# Mutating a minibinder against a Mangrovimonas protein

The target is the carboxypeptidase regulatory-like domain-containing protein from Mangrovimonas sp.

Target sequence: MRKVVLVICLMVVSCKIDTQDVVLSGYIYDSESEKPIPNATLKIENWYYGNSPDESYTGYGLYDLTTDERGFYSVNLDTSAMINIWVIKEGYQKEFKSEKRPIKNEKINVYLKRVN

Starting binder sequence: QQPVDEDEARMLYSKIKRQLKAKGLPPVTYEQFKKYYSKNPELVLKMFKEGDEDFAEKIADAVRKAQ

In silico complex, binder last:
Amino acid sequence: MRKVVLVICLMVVSCKIDTQDVVLSGYIYDSESEKPIPNATLKIENWYYGNSPDESYTGYGLYDLTTDERGFYSVNLDTSAMINIWVIKEGYQKEFKSEKRPIKNEKINVYLKRVN
Amino acid sequence: QQPVDEDEARMLYSKIKRQLKAKGLPPVTYEQFKKYYSKNPELVLKMFKEGDEDFAEKIADAVRKAQ
């Protein structure tokens, strides 16, 4: 009994933890000029475990955002274990970012390279 | 084969499984996908990062052909 309880506790502590109430935010910049990029589109994929019985991600959320005049974006995620971000702006190469195990105030900035 | 990041492999598989189900296409197993991904990590990640709607279909076809 005690050895089984210890193994179960270790498995629970080491696996499948979501972060609650994540504020994801950041700025999008032109990689050459370092100026902010307004009206860039972010497509955000938020994966979470929930009450997963088999170590799979049981759910995900999809968010479409645009940057403001300062190149800023922000979104609240009720629960999160992995965040994928695609940033799209005409004249720039599409950029991808991924963050595992986000913290409650997750900051992700992205630099876009111009297509020539 | 290099060991793959298990969290990343689970996320990729979850996306593939969900997209195949939504399109009514035949599934692949996690073990079939993980074997293919372990051999072709750069190709799978490149296709994933492109963000195309047919990512899961393309990967599933490649996984089946590799069997």
């Amino acid at each position: 009994m005690r050895k089984v309880v210890l193994v179960i506790c270790l498995m629970v502590v080491s696996c499948k933890i979501d972060t609650q109430d994540v504020v994801l935010s950041g700025y999008i910049y032109d990689s050459e000029s370092e100026k902010p990029i307004p009206n860039a589109t972010l497509k955000i994929e938020n994966w979470y475990y929930g009450n997963s019985p088999d170590e799979s991600y049981t759910g995900y959320g999809l968010y479409d955002l645009t940057t403001d005049e300062r190149g800023f974006y922000s979104v609240n995620l009720d629960t999160s274990a992995m965040i994928n971000i695609w940033v799209i702006k005409e004249g720039y190469q599409k950029e991808f970012k991924s963050e595992k195990r986000p913290i409650k105030n997750e900051k992700i900035n992205v630099y876009l390279k111009r297509v020539n | 084969q290099q060991p793959v990041d298990e969290d990343e492999a689970r996320m990729l598989y979850s996306k593939i499984k969900r997209q195949l189900k939504a399109k009514g296409l035949p599934p692949v197993t996690y073990e079939q996908f993980k074997k293919y991904y372990s051999k072709n990590p750069e190709l799978v990640l490149k296709m994933f990062k492109e963000g195309d709607e047919d990512f899961a279909e393309k990967i599933a076809d490649a996984v089946r052909k590799a069997q």

All structures here are computed rather than measured, so read every effect on binding as a prediction.

## F48->K and E50->D

Plainly put, do F48->K and E50->D help or harm predicted binding? They harm it badly, and the starting design remains the parent, the best design so far and the base for each mutant.

In the binder's third helix, F48 rests against the target's W86 and F96, while E50 makes a backbone hydrogen bond to target K94. The mutant has no reliable bound position. A charged lysine probably suits that aromatic patch poorly, though E50->D may contribute.

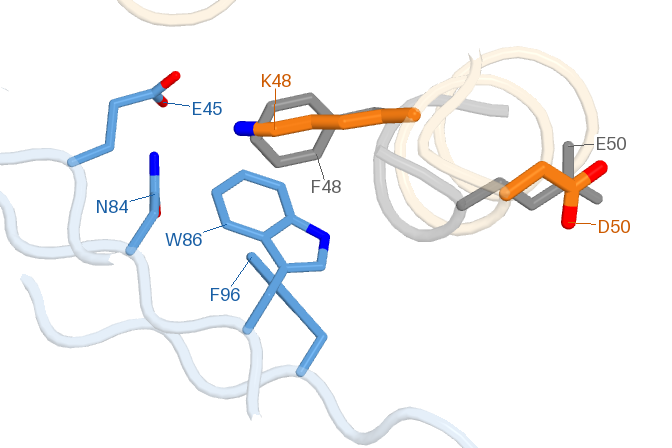
F48->K and E50->D are overlaid on the parent's pose, with old side chains gray, new ones orange, and target E45, N84, W86 and F96 blue. In every panel, a dashed line is a polar contact in that particular model; the text counts only contacts that most of the models share.

## D5->G and K15->E

Do D5->G and K15->E reduce the binder's modelled hold on the target? Yes, sharply, and both are discarded.

The parent's D5, in a loop, forms a salt bridge with target K100. Its K15, in the first helix, bridges to target E45 and lies against target W47. Glycine removes one charge and glutamate reverses the other, which plausibly explains why the mutant cannot be placed with confidence.

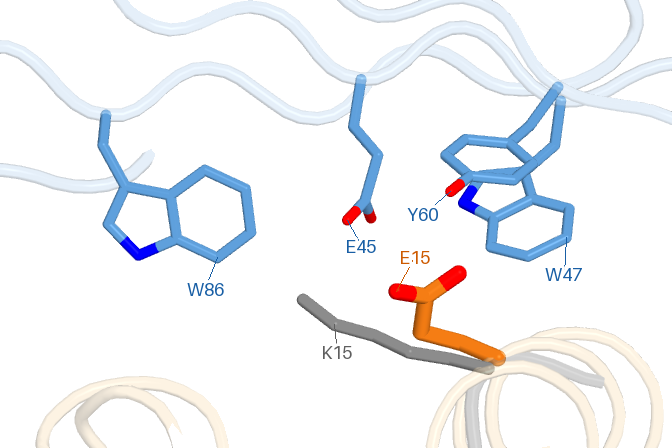
K15->E is overlaid on the parent's pose beside target E45, W47, Y60 and W86.

## E8->L, F48->L and E50->A

Is the mutant with E8->L, F48->L and E50->A predicted to bind worse than the parent? Yes, far worse, so the parent stays.

Binder E8 only grazes target M82, and binder E50 bonds through the backbone. Suspicion for the uncertain docking therefore falls on F48->L, which keeps a hydrophobic side chain but removes the flat ring facing target W86 and F96.

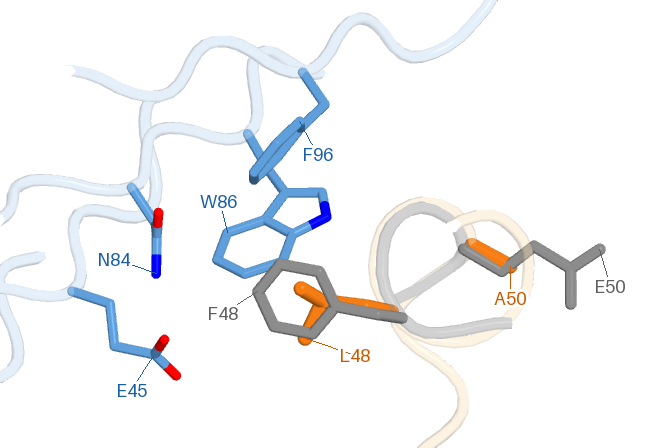
F48->L and E50->A are superimposed on the parent's pose near target W86 and F96.

## E8->H and K15->Y

Any predicted binding penalty from E8->H and K15->Y? Yes, a large one, and neither is kept.

No convincing complex emerges. Tyrosine could in principle lie against target W47 as binder K15 does, but it cannot replace the salt bridge to target E45. That loss seems likelier to matter than binder E8's faint contact with target M82.

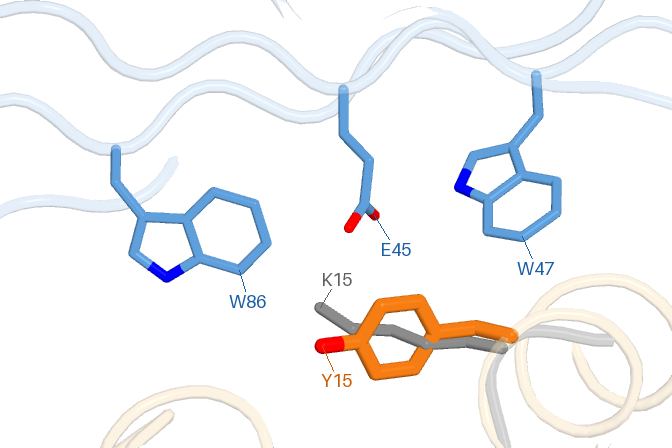
K15->Y is laid onto the parent's pose with target E45, W47 and W86.

## R10->V and F48->Y

Do R10->V and F48->Y help or harm computed binding? They harm it, and the parent is unchanged.

Binder V10 retains the arginine's contact with target Y57 and adds S56. Binder Y48 stays against target W86 and F96 and gains hydrogen bonds to E45 and N84. Elsewhere, binder Y13 meets target S56, binder S14 meets target Y57, and binder K17 forms a salt bridge with target D54. These gains do not explain the decline: more contacts need not mean a better design.

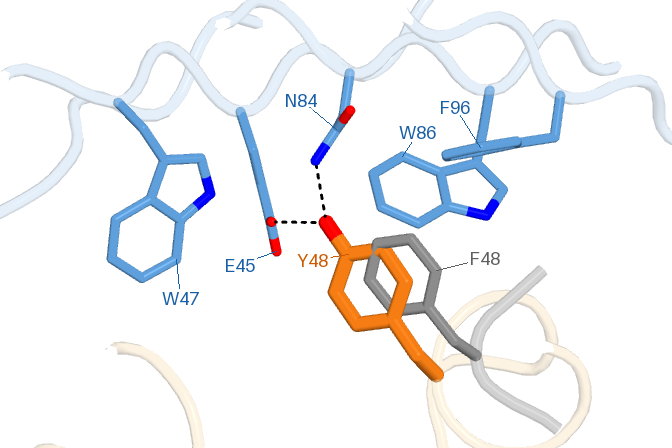
F48->Y is shown among target E45, W47, N84, W86 and F96.

## M11->I and R18->M

Are M11->I and R18->M expected to loosen the binder's hold? Yes, greatly, so both are dropped.

In the parent's first helix, M11 nestles among target W47, Y57 and M82, and R18 lies along target W47 and Y60. The mutant's placement is unresolved. Branched isoleucine may fit less readily than flexible methionine, and R18->M gives up a flat, charged group well suited to aromatic rings.

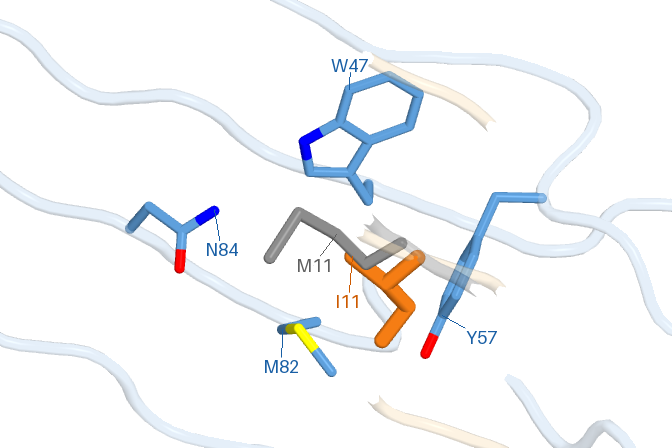
M11->I is overlaid on the parent's pose near target W47, Y57, M82 and N84.

## D5->Q, R18->V and G51->N

Is the mutant carrying D5->Q, R18->V and G51->N a worse predicted binder than the parent? Yes, by a wide margin, and it is set aside.

It has no dependable binding arrangement. Glutamine lacks the charge to pair with target K100, and valine is probably too short to span target W47 and Y60. Binder G51, a loop residue that just brushes target W86, also gains a side chain, so the blame cannot be divided.

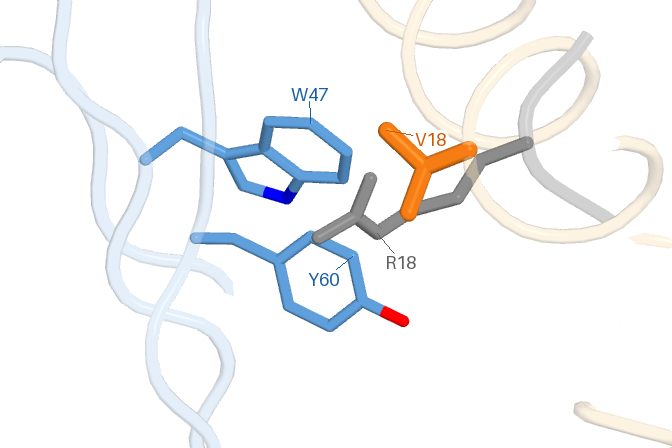
R18->V appears with target W47 and Y60.

## D5->N and G51->R

Any cost to modelled binding from D5->N and G51->R? Yes, a heavy one, so the parent stands.

The binder sits differently, and neither new residue keeps a lasting contact with the target. Asparagine resembles aspartate in size but cannot form the salt bridge to target K100. Alternatively, a bulky arginine in place of glycine may disturb the binder's loop beside target W86.

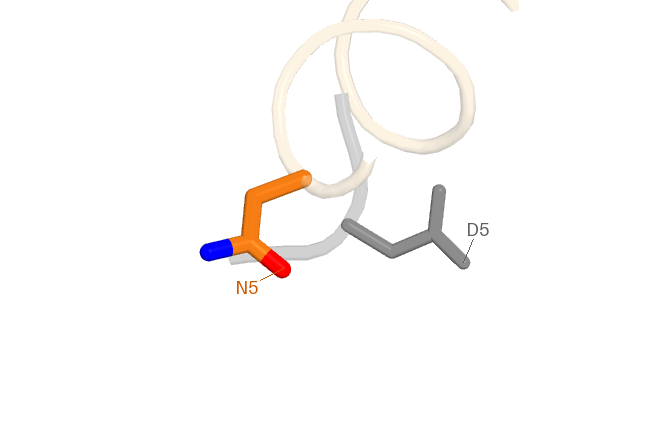
D5->N is shown with the parent laid onto the new pose and no target residue close enough to draw.

## F48->H and K49->R

Simply put, do F48->H and K49->R help or harm predicted binding? They help, and this mutant becomes the parent.

Binder H48 sits against target W86 and F96 as phenylalanine does. Binder R49 preserves lysine's backbone hydrogen bond to target W86 and its contact with F96, while binder D7 loses a salt bridge to target R101. The contacts offer no clear reason for the gain. A compact, more polar ring may suit the site, but neither mutation can be credited alone.

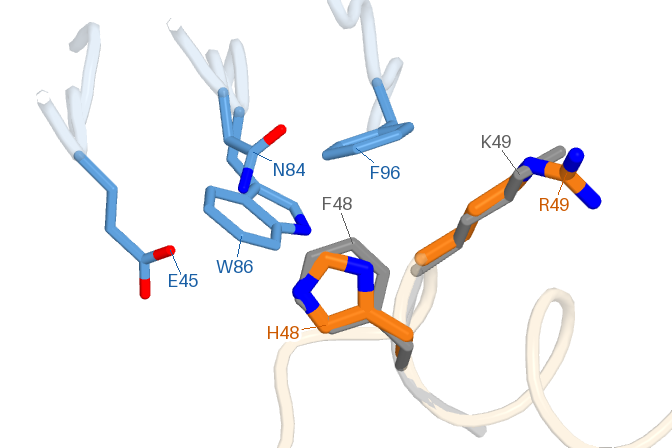
F48->H and K49->R are shown with target E45, N84, W86 and F96.

## D5->Y and H48->Y

Do D5->Y and H48->Y weaken the computed hold on the target? Yes, severely, and the parent keeps D5 and H48.

Binder Y48 again hydrogen-bonds to target E45 and N84 while touching W86 and F96, but binder Y5 loses the link to target K100, which binder E8 now touches. Binder D7 also loses a salt bridge to target K16, and binder R18 leaves target W47. The new hydrogen bonds apparently do not make up for these losses.

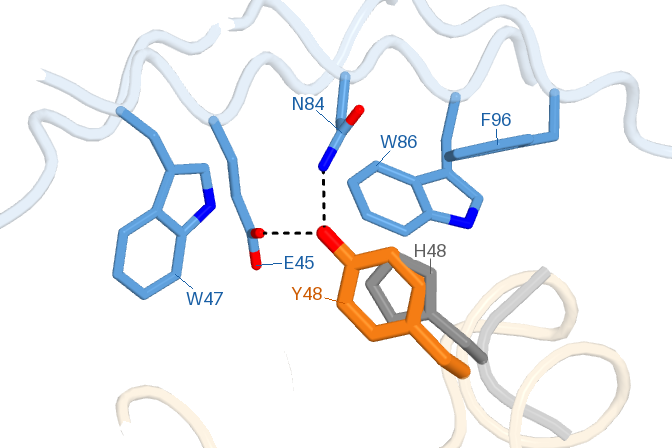
H48->Y appears among target E45, W47, N84, W86 and F96.

## S14->P and K15->Y

Is the mutant with S14->P and K15->Y expected to bind worse than the parent? Yes, much worse, and it goes no further.

The parent's S14 and K15 both touch target W47, whereas the mutant finds no trustworthy fit. Proline probably distorts the binder's first helix, and tyrosine again removes the positive charge facing target E45.

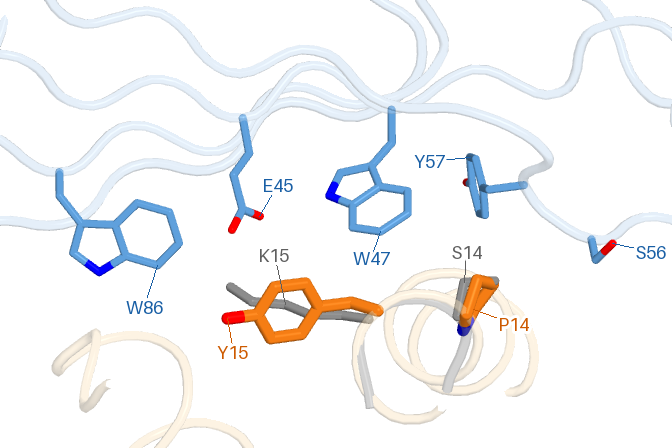
S14->P and K15->Y are overlaid on the parent's pose near target E45, W47, S56 and Y57.

## D5->L, R10->V and R49->W

Any predicted binding penalty from D5->L, R10->V and R49->W? Yes, a steep one, so none carries forward.

Binder W49 preserves arginine's contacts with target W86 and F96. However, binder L5 loses the salt bridge to target K100, and binder V10 touches target S56 instead of Y57. The altered contacts point toward these two positions, without clearing the tryptophan.

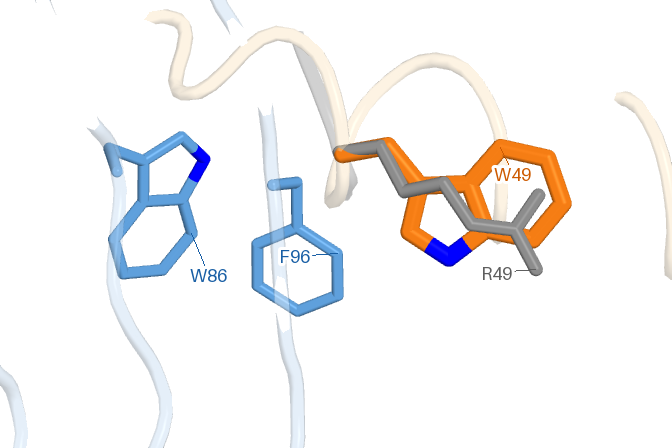
R49->W is shown beside target W86 and F96.

## R10->L, M11->F and R18->Y

Do R10->L, M11->F and R18->Y help or harm modelled binding? Neither, really, so the parent is retained.

Binder F11 takes methionine's place among target W47, Y57 and M82. Binder Y18, like the parent's arginine, lies on target W47 and Y60 and hydrogen-bonds to the T58 backbone, and it also presses against T58. Binder L10 leaves target Y57 and merely skims E55.

The binder also loses the links from its D5, D7 and S14 to target K100, Y49 and W47, respectively. Aromatic packing may offset these losses.

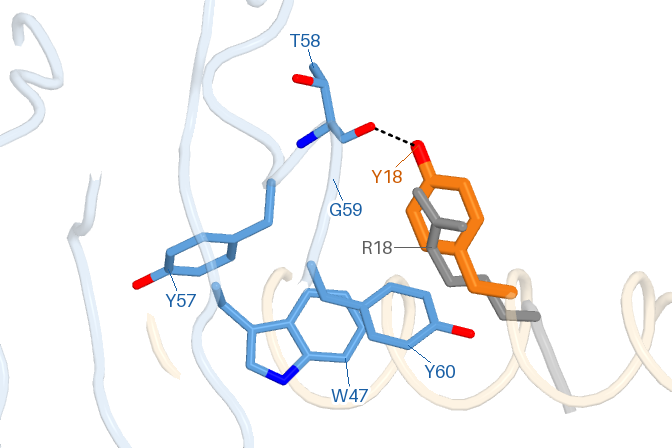
R18->Y appears with target W47, Y57, T58, G59 and Y60.

## S14->D and E50->Q

Do S14->D and E50->Q reduce the binder's predicted hold? No, it becomes firmer, and both join H48 and R49 in the new parent.

Binder D14 trades serine's contact with target W47 for contact with S56 and a hydrogen bond to the Y57 backbone. Binder R10 now reaches target S56 too, while binder Q50 keeps the backbone bond to target K94. Better anchoring on the target loop carrying S56 and Y57 is a plausible cause, although removing the charge of binder E50 may also help.

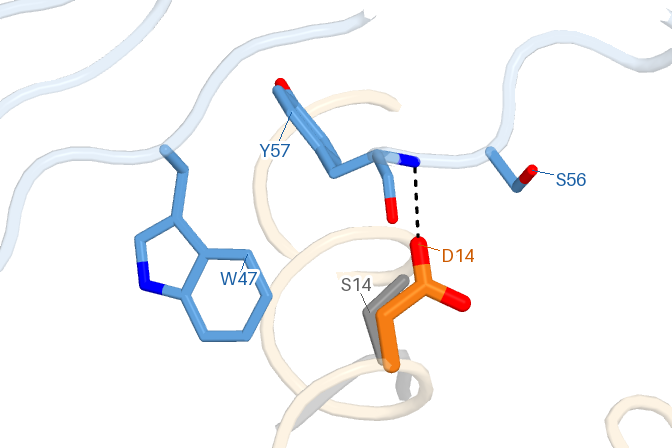
S14->D is shown with target W47, S56 and Y57.

## D5->Y and D14->K

Is the mutant with D5->Y and D14->K computed to bind worse than the parent? Yes, far worse, and both aspartates stay.

The binder shifts to another pose, in which neither new residue engages the target consistently. Their links to target K100, S56 and Y57 are gone. Tyrosine lacks the negative charge, and charged lysine cannot accept a hydrogen bond as aspartate does, so either mutation could contribute.

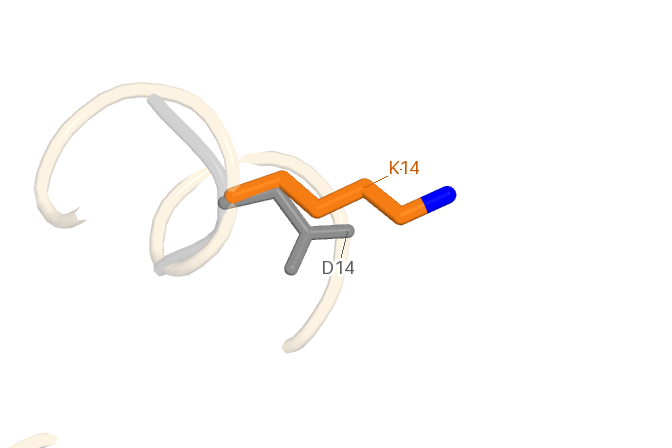
D14->K is shown with the parent laid onto the new pose and no target residue near enough to include.

## D5->E, R10->Y and R18->N

Any expected binding penalty from D5->E, R10->Y and R18->N? Yes, a major one, and the parent remains.

The mutant cannot be docked reliably. Glutamate keeps the charge that pairs with target K100, though on a longer side chain. Tyrosine replaces an arginine lying along target E55, S56 and Y57, and asparagine is probably too short to reproduce binder R18's contacts with target W47, T58 and Y60.

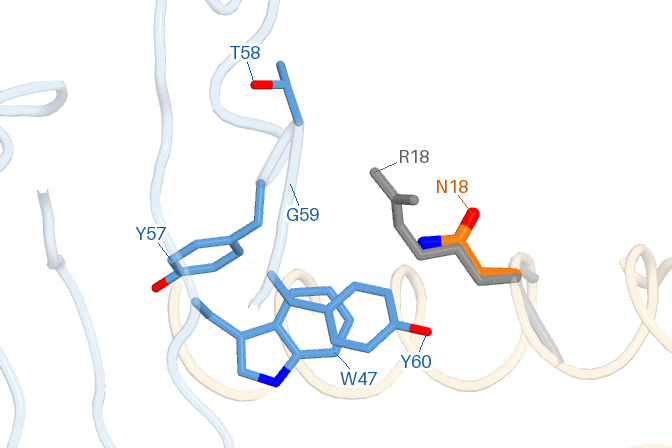
R18->N is superimposed on the parent's pose near target W47, T58 and Y60.

## E6->A, S38->Q and M47->I

In plain terms, do E6->A, S38->Q and M47->I help or harm predicted binding? They help, and all are kept.

These positions lie in the binder's first, second and third helices, respectively, and none makes lasting contact with the target before or after. Contacts therefore do not explain the gain, which might come from a steadier binder fold.

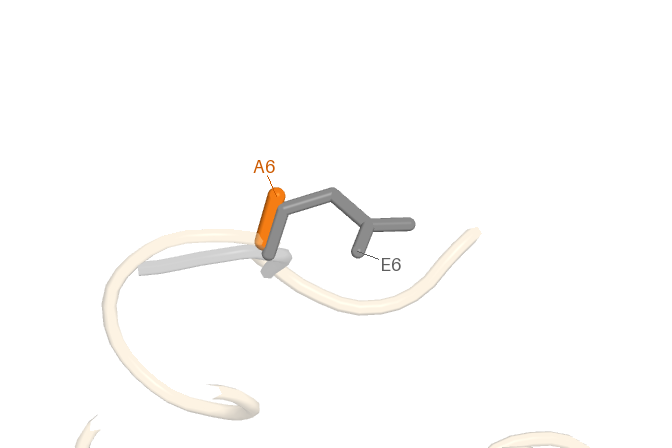
E6->A is shown with no target residue close enough to draw.

## The final design and what the target wants

The best design overall carries E6->A, S14->D, S38->Q, M47->I, F48->H, K49->R and E50->Q. It is predicted to bind far better than the starting design, with a confidently modelled interface.

Final binder sequence: QQPVDADEARMLYDKIKRQLKAKGLPPVTYEQFKKYYQKNPELVLKIHRQGDEDFAEKIADAVRKAQ

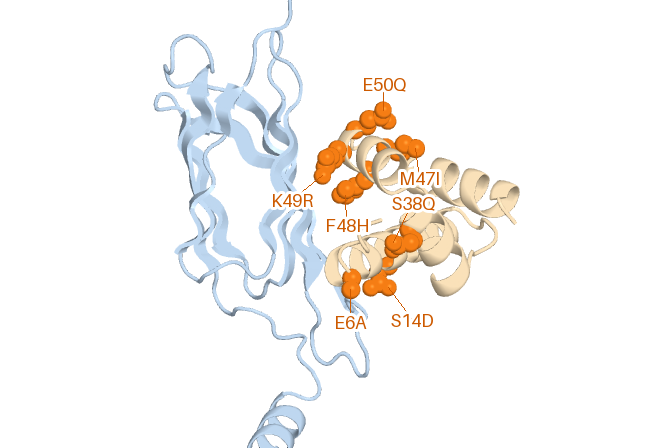
The whole final complex shows the target in pale blue and the binder in pale orange, with side chains that differ from the start as orange spheres.

The predictions favor a binder whose first helix covers the target's W47, Y57 and Y60 with long or aromatic side chains. Binder M11 and R18 do this, and phenylalanine and tyrosine are tolerated there in combination with R10->L. Binder R10 and D14 engage the target loop around S56, with the aspartate accepting a hydrogen bond from its backbone.

Complementary charges surround this patch: binder D5 and D7 face target K100, D7 also pairs with target K16, and binder K15 faces target E45. In the binder's third helix, the predictions favor a compact ring at 48 against target W86, best seen as H48 alongside R49. Binder R49 and Q50 add backbone hydrogen bonds to target W86 and K94.

The predictions argue against replacing binder D5 or K15. They also disfavor binders with valine or tyrosine at 10, isoleucine at 11, proline or lysine at 14, methionine, valine or asparagine at 18, and lysine, leucine or tyrosine at 48, as well as those with asparagine or arginine in place of G51. Because every mutant combines mutations, each preference at a single position remains an inference.